# Fitting a minibinder to a Mitsuokella STAS domain

The surface our binder covers has two hydrophobic patches, one built around a leucine and the other around a tryptophan, with a polar loop between them and charged residues at the rim. It belongs to a STAS domain-containing protein from Mitsuokella. All structures and outcomes here are computed rather than measured, and real binding may differ.

Target sequence: MKYVFISDDTATVAVDGRYDLVRNVEVTKEIQDALGQGCRRIHIDLSKTTYIDSSVEWSWIRMYRRVGDTNFRLSGASGMVLDALRTAKFDKWIR

Starting binder, 83 residues: SEELKFEFNEDMTQEELEELAKKVLRLLKRKVKKAKENGEKDLREIFDEFNEIMRKIIVIVLKNGYDLDFFDFIFSKIFELIQ

Backbone model:
């Protein structure tokens, strides 16, 4: 996996730079593979991410519905990425 | 541009939001066609200017508990256009 690291029961996602529609396809496939291996939690680490788009936000909606609210979290967002999360009202997932 | 300005209100129905998303897709197709005619090979960033429109749609869909499947289809079509 290029973007997803599995530790314990958690699939941790890290994208350097643009986390956009094109990258979202590969990242989502890796997350789905991790869930198929028995991961039950998703952590999106945005500490190196400089841009997200609406397709990624949409995919995250689908993911938290699948794993459950308490099993999905965001971390490390700053600058324009943090602003985008607040606009989409995803800041409740920052924990 | 003028074509990227859409009217939104929090009372839009699912059908109105679906029609709006179809308009977004039509505009994106036009931009992709122009980019290809100009010899552009990397189409990834063309979608960037449509983000705010799609974010507003997402917020209204979620607020009203509307069906998500149509928008999965829309995003899949957007990906097909720009990859």
């Amino acid at each position: 996996m290029k973007y997803v690291f599995i530790s314990d029961d958690t699939a941790t996602v890290a994208v350097d730079g643009r986390y956009d529609l094109v990258r979202n396809v590969e990242v989502t496939k890796e997350i789905q593979d991790a869930l198929g291996q028995g991961c039950r939690r998703i952590h999106i680490d945005l500490s190196k991410t400089t841009y997200i788009d609406s397709s990624v936000e949409w995919s995250w909606i689908r993911m938290y519905r699948r794993v459950g609210d308490t099993n999905f979290r965001l971390s490390g967002a700053s600058g324009m990425v943090l602003d985008a999360l607040r606009t989409a009202k995803f800041d409740k997932w920052i924990r | 541009s003028e074509e990227l300005k859409f009217e939104f209100n929090e009372d839009m129905t699912q059908e109105e939001l679906e029609e709006l998303a179809k308009k977004v897709l039509r505009l994106l197709k036009r931009k992709v066609k122009k980019a290809k005619e100009n010899g552009e090979k990397d189409l990834r960033e063309i979608f960037d200017e449509f983000n705010e429109i799609m974010r507003k749609i997402i917020v209204i869909v979620l607020k009203n508990g509307y069906d998500l499947d149509f928008f999965d289809f829309i995003f899949s079509k957007i990906f097909e256009l720009i990859q």

Binder F47, I78, F79 and I82 gather around target L21, while binder I58, L68, F71 and F75 surround target W58. Binder N51 hydrogen-bonds to target Y51 and S54. Binder R44, D48, R55 and D72 form salt bridges with target D20, R18, E57 and R62, respectively.

Each candidate adds mutations to the best binder so far, the incumbent, and is compared with it. Only improvements carry forward.

## D72Q

With D72Q, the binder ends up with weaker predicted binding. The helix 3 aspartate hydrogen-bonds to target W58 and pairs with target R62, whereas glutamine merely rests against that arginine. Losing both polar links with little in return probably explains the drop.

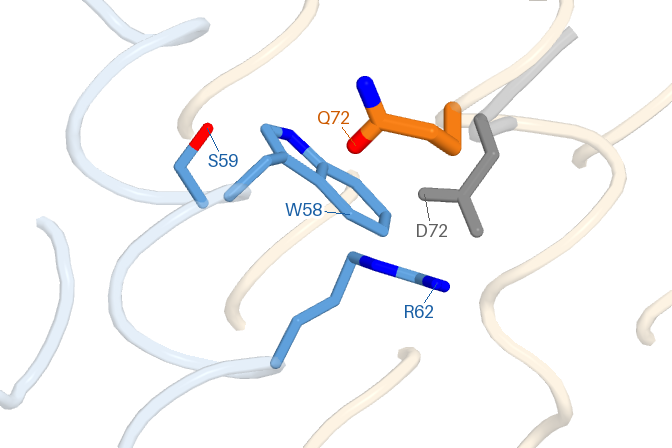
D72Q beside target W58, S59 and R62, with the old side chain gray, the new one orange and target residues blue. Throughout, dashed lines are the polar contacts of just the one model drawn; the discussion ignores those that don't recur across predictions.

## E45W + R55F

E45W + R55F is expected to make the binder inferior to the incumbent. In helix 2, phenylalanine lies against target D53, S54 and E57, but loses arginine's salt bridge and its hydrogen bond to the target I52 backbone. Binder W45 finds no lasting partner. The polar losses are a plausible cause, though neither mutation is tested alone.

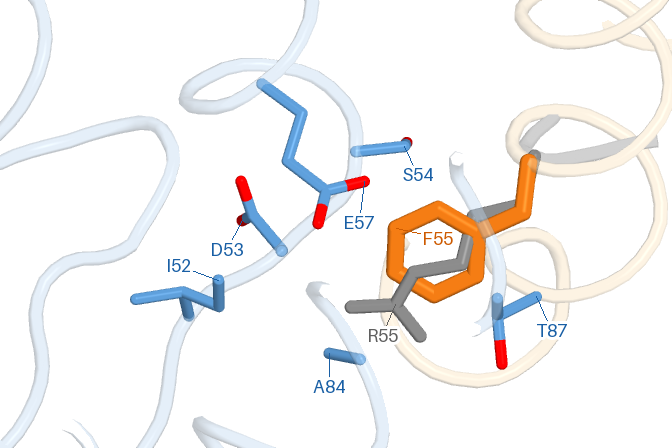
R55F among target I52, D53, S54 and E57.

## M54N + D72W

M54N + D72W keeps predicted affinity unchanged. Binder N54 hydrogen-bonds to target S54, which methionine only grazes, and binder W72 spreads over target W58, S59 and R62. Either gain might offset the loss of aspartate's polar links.

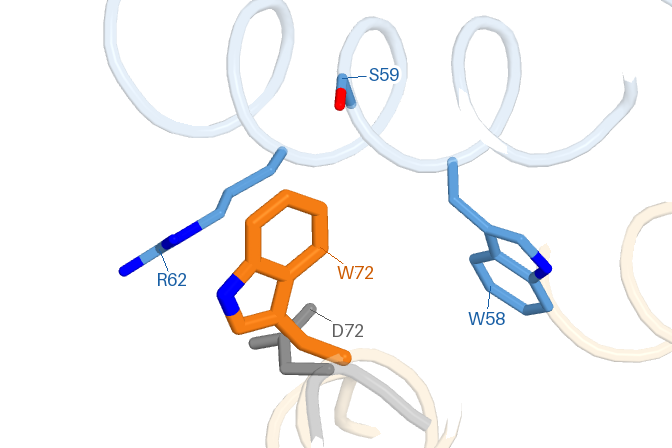
D72W beside target W58, S59 and R62.

## D48F + R55F + D72Y

For D48F + R55F + D72Y, predicted binding deteriorates sharply. Uncharged aromatics replace the partners of target R18, E57 and R62, which probably sacrifices too much charge complementarity. The binder cannot be placed reliably, so its new contacts are unknown.

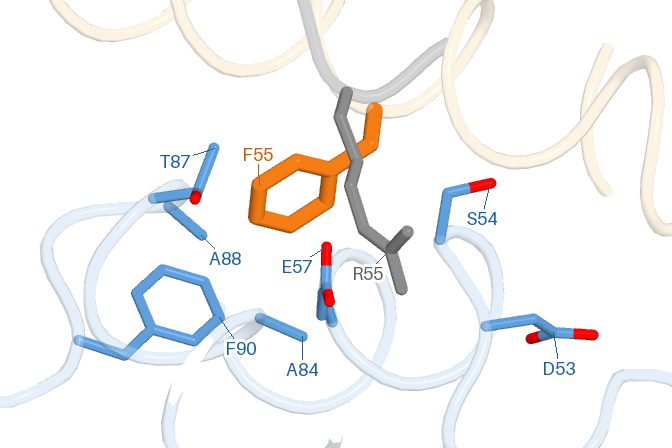
R55F, laid onto the earlier design's pose, near target D53, S54 and E57.

## D48Q

D48Q has no appreciable predicted effect on binding. This helix 2 position loses its salt bridge to target R18 but keeps a hydrogen bond to target Y51, suggesting that its charge is dispensable.

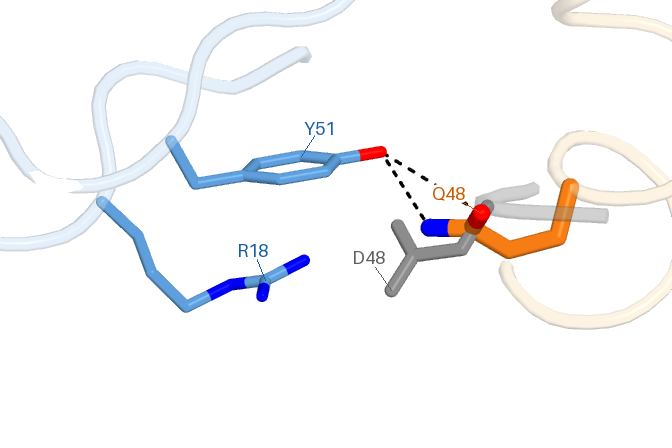
D48Q beside target R18 and Y51.

## F71L

As for F71L, the binder ends up binding better in the prediction. Both side chains reach from helix 3 to target W58. The smaller leucine may fit the ring more comfortably, but the contacts offer no clear explanation. This candidate becomes the incumbent.

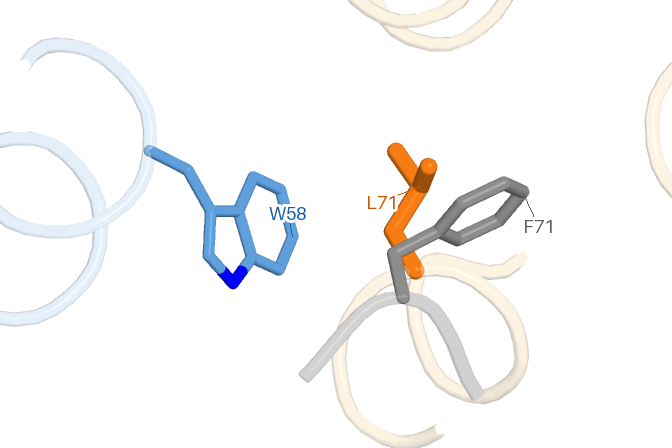
F71L beside target W58.

## N51K + V59L + F79I

N51K + V59L + F79I is predicted to leave the binder far inferior to the incumbent. Lysine in helix 2 pairs with target D53 but loses the hydrogen bond to target Y51. Binder L59 reaches target A88, and binder I79 still touches target L21 and V25. Elsewhere, binder R44 and F47 lose their links to target D20 and L21, so the new salt bridge may come at the price of wider disruption.

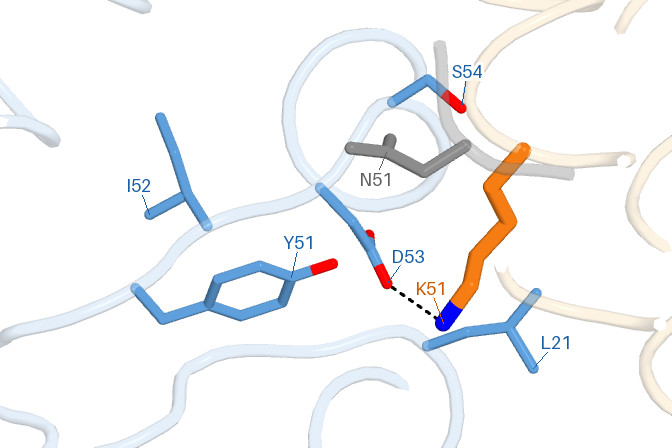
N51K among target L21, Y51, D53 and S54.

## N51R + M54V + L71K

N51R + M54V + L71K greatly lowers computed affinity, and no dependable complex emerges. Lysine puts a charge where leucine covers target W58, and arginine may be too long for asparagine's place beside the target loop. Their shares of the loss, and valine's, cannot be separated.

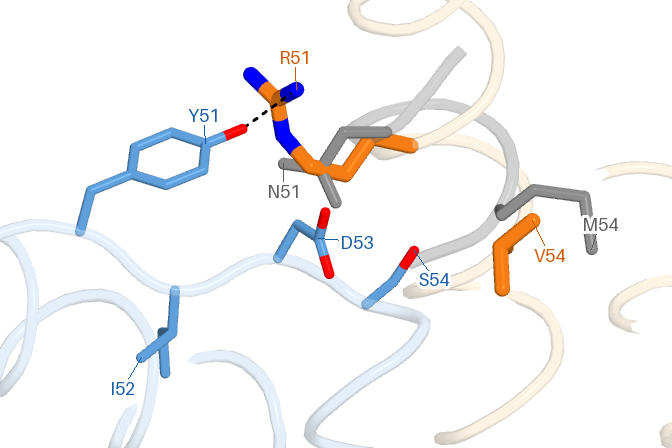
N51R + M54V near target Y51, I52, D53 and S54.

## E45W + N51W + R55W

With E45W + N51W + R55W, modelled binding deteriorates severely. The binder's placement is uncertain, but these tryptophans plausibly crowd helix 2 against the target while removing asparagine's hydrogen bonds and the salt bridge to target E57.

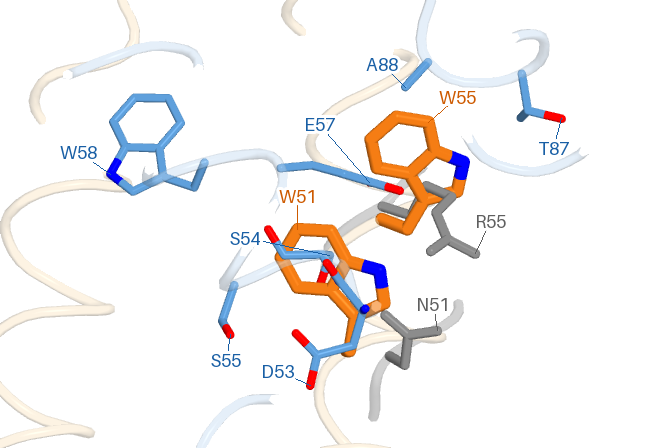
N51W + R55W, overlaid on the earlier design's pose, near target D53, S54 and E57.

## N51L

N51L is predicted to be neutral for binding. Leucine touches target L21 and D53, and a backbone hydrogen bond to target S54 is present. Asparagine's side-chain hydrogen bonds thus seem replaceable by packing from a residue of similar size.

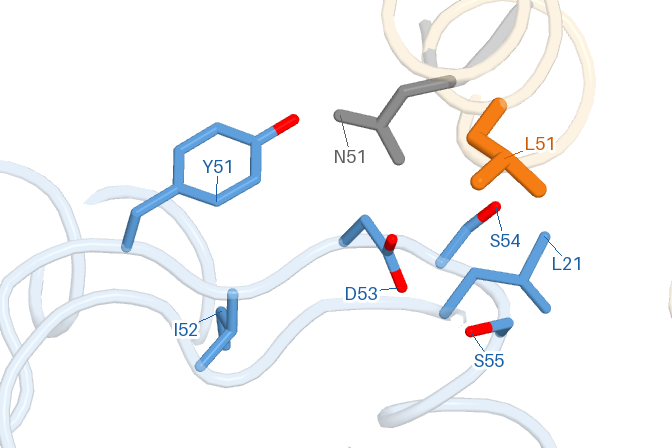
N51L among target L21, Y51, D53 and S54.

## V59K + L68A

After V59K + L68A, the binder ends up with stronger predicted binding. Position 59 in helix 2 has no persistent target partner before or after, and alanine in the loop retains leucine's contact with target W58. Reduced crowding or a more polar exposed surface might help; the contacts do not settle it. Both mutations carry forward.

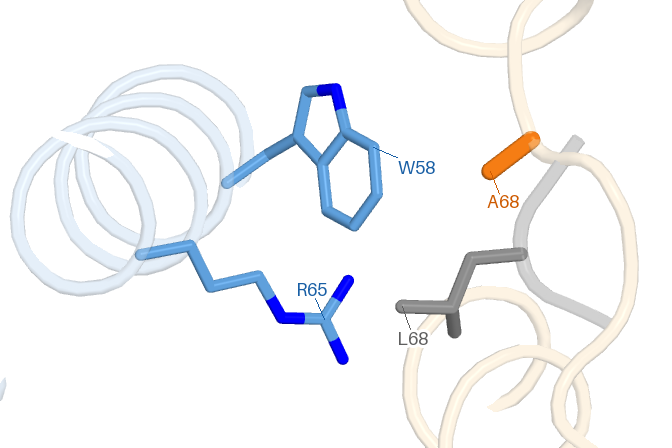
L68A near target W58 and R65.

## L62E

L62E is expected to put the binder on par with the incumbent. Glutamate in helix 2 keeps contact with target I61, reaches target W58 and pairs with target R65. The cost of stripping water from the charges may cancel the benefit.

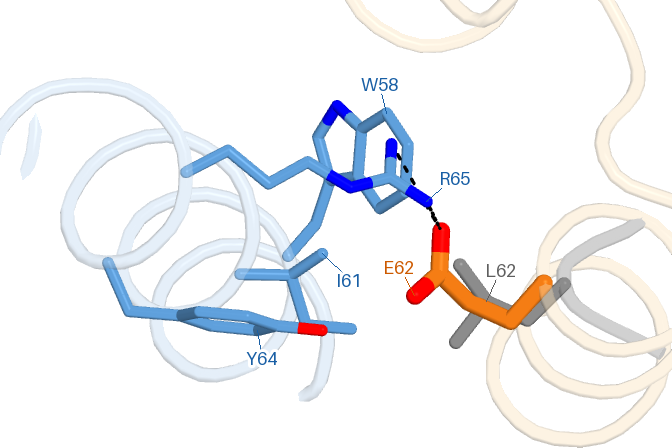
L62E among target W58, I61, Y64 and R65.

## L71W

L71W leaves computed affinity about where it is. Tryptophan, like leucine, lies against target W58. Since this large ring is tolerated, size alone cannot explain leucine's earlier advantage over phenylalanine.

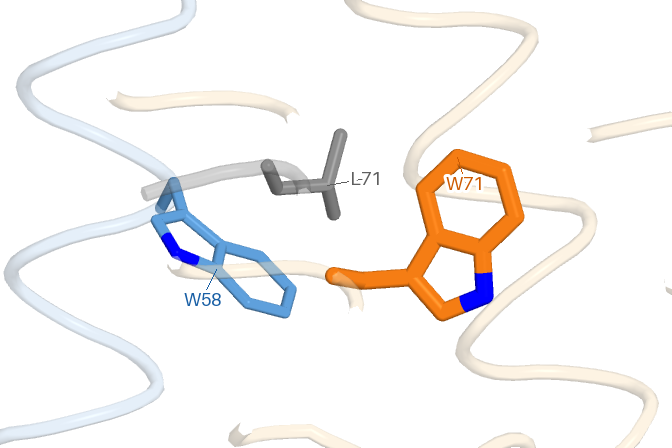
L71W beside target W58.

## D48E

For D48E, predicted binding holds steady. The longer acid preserves the salt bridge to target R18 and still touches target Y51, though without the hydrogen bond. Together with D48Q, this suggests that either polar link can be spared.

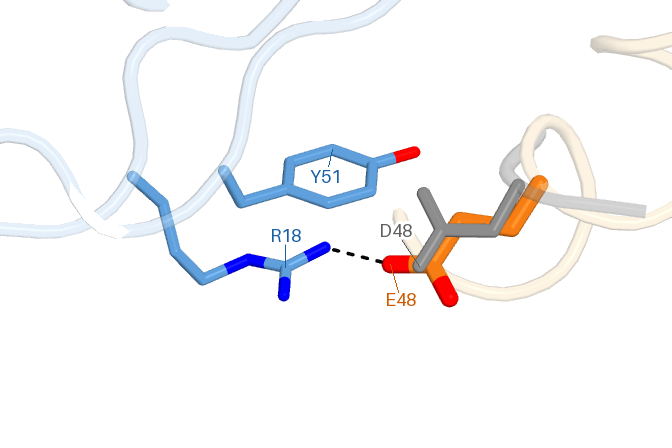
D48E beside target R18 and Y51.

## L71W + F75Y

L71W + F75Y has essentially no effect on modelled binding. Tryptophan stays on target W58. Tyrosine, also in helix 3, keeps phenylalanine's contacts with target L21, S54, S55 and W58 and adds a hydrogen bond to target S54, perhaps merely replacing one with water.

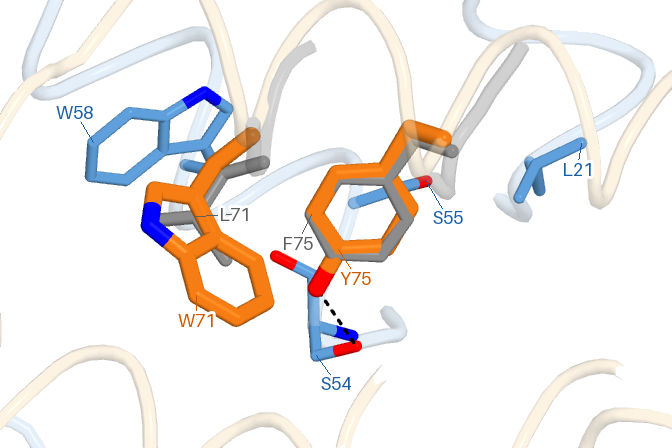
L71W + F75Y among target L21, S54, S55 and W58.

## Q14E + I53P + F79Y

With Q14E + I53P + F79Y, the binder is predicted to bind better. Tyrosine covers target L21, V22 and V25, as phenylalanine does. Binder positions 14 in helix 1 and 53 in helix 2 make no sustained target contact. Proline can bend a helix, which might explain why binder R44, E45 and V61 now lean on target D20, R18 and W58, respectively. No mutation can be credited alone, and all three enter the incumbent.

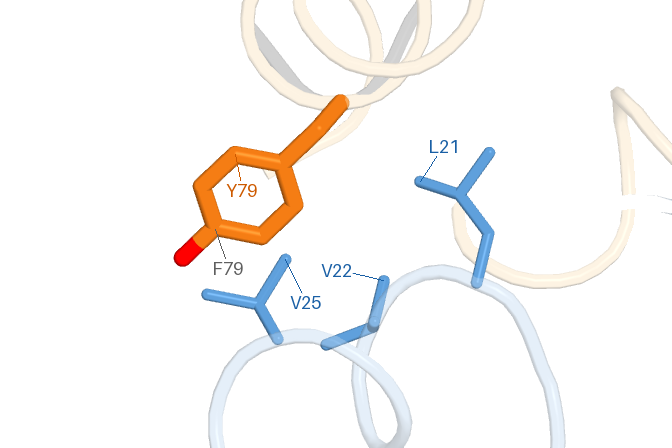
F79Y beside target L21, V22 and V25.

## I58R + A68S + D72F

I58R + A68S + D72F makes predicted binding far inferior to the incumbent's. Arginine in helix 2 pairs with target E57 but brings charge into the patch around target W58. Serine loses alanine's contact with that tryptophan. Phenylalanine touches target W58, I61 and R65 but cannot supply aspartate's polar links. Charge burial and those losses may outweigh the added contacts.

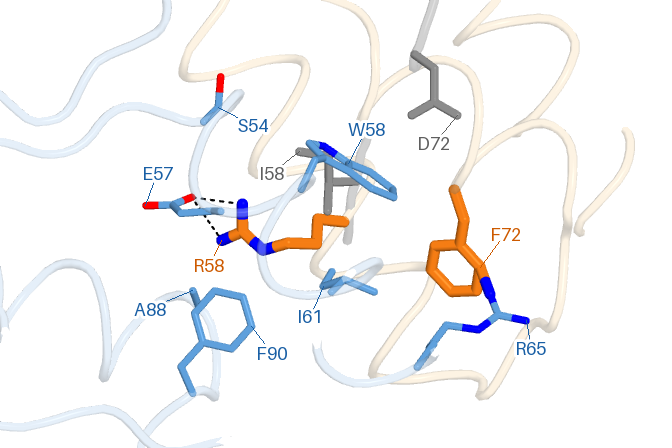
I58R + D72F among target E57, W58, I61 and R65.

## L62E + N64H

L62E + N64H keeps expected affinity about the same. Glutamate retains contact with target I61, hydrogen-bonds to target Y64 and pairs with target R65, while binder position 64 remains without a regular partner. Again, extra polar contacts at this edge bring no evident gain.

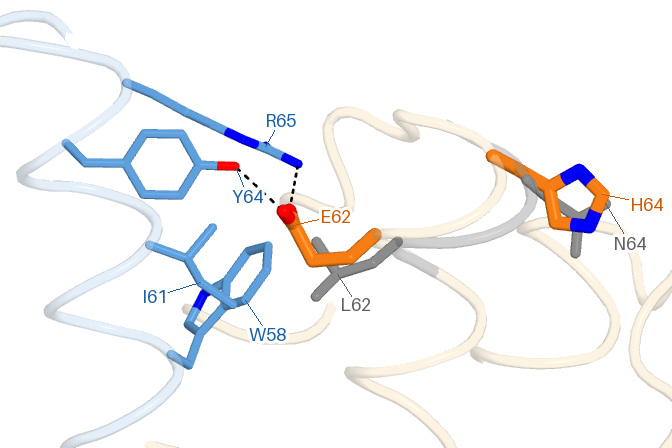
L62E + N64H near target W58, I61, Y64 and R65.

## L20V + V61I

For L20V + V61I, computed binding persists unchanged. Binder position 20 in helix 1 stays off the interface, and isoleucine in helix 2 meets target W58 as valine does, so these conservative swaps seem to alter little.

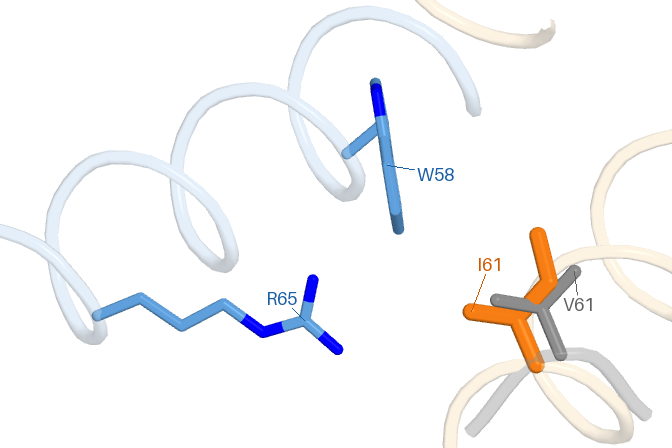
V61I near target W58 and R65.

## The final design and what the target wants

The best design carries Q14E + I53P + V59K + L68A + F71L + F79Y. It is predicted to bind far better than the starting binder, with a confidently modelled interface.

Final sequence: SEELKFEFNEDMTEEELEELAKKVLRLLKRKVKKAKENGEKDLREIFDEFNEPMRKIIKIVLKNGYDADFLDFIFSKIYELIQ

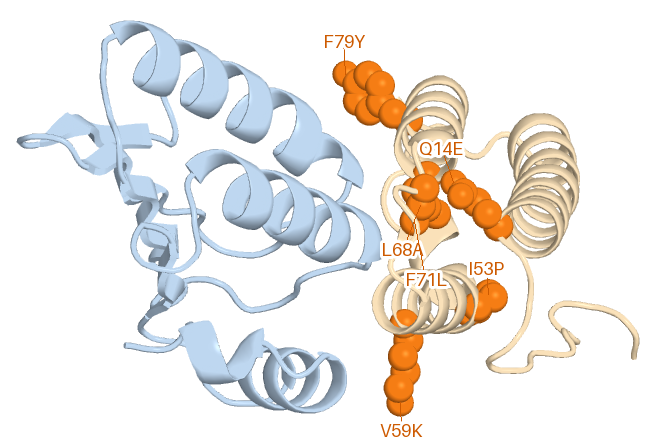
The final complex, with the target pale blue, the binder pale orange and side chains that differ from the start as orange spheres.

The predictions favor hydrophobic cover for both patches. Binder F47, I78, Y79 and I82 enclose target L21, while binder I58, V61, A68, L71 and F75 surround target W58. Leucine or tryptophan serves at binder position 71, and aromatic rings remain at 75 and 79.

Among the polar positions, the predictions favor keeping binder R55 opposite target E57 and binder D72 opposite target W58 and R62. Binder position 48 accepts aspartate, glutamate or glutamine, position 51 suits a modestly sized asparagine or leucine, and position 62 takes leucine or glutamate.

They argue against glutamine at binder position 72. On the less direct evidence of combined mutations, they also discourage aromatics at binder position 55, long or bulky residues at 51, and positive charges at 58 or 71, where the binder covers the target's tryptophan.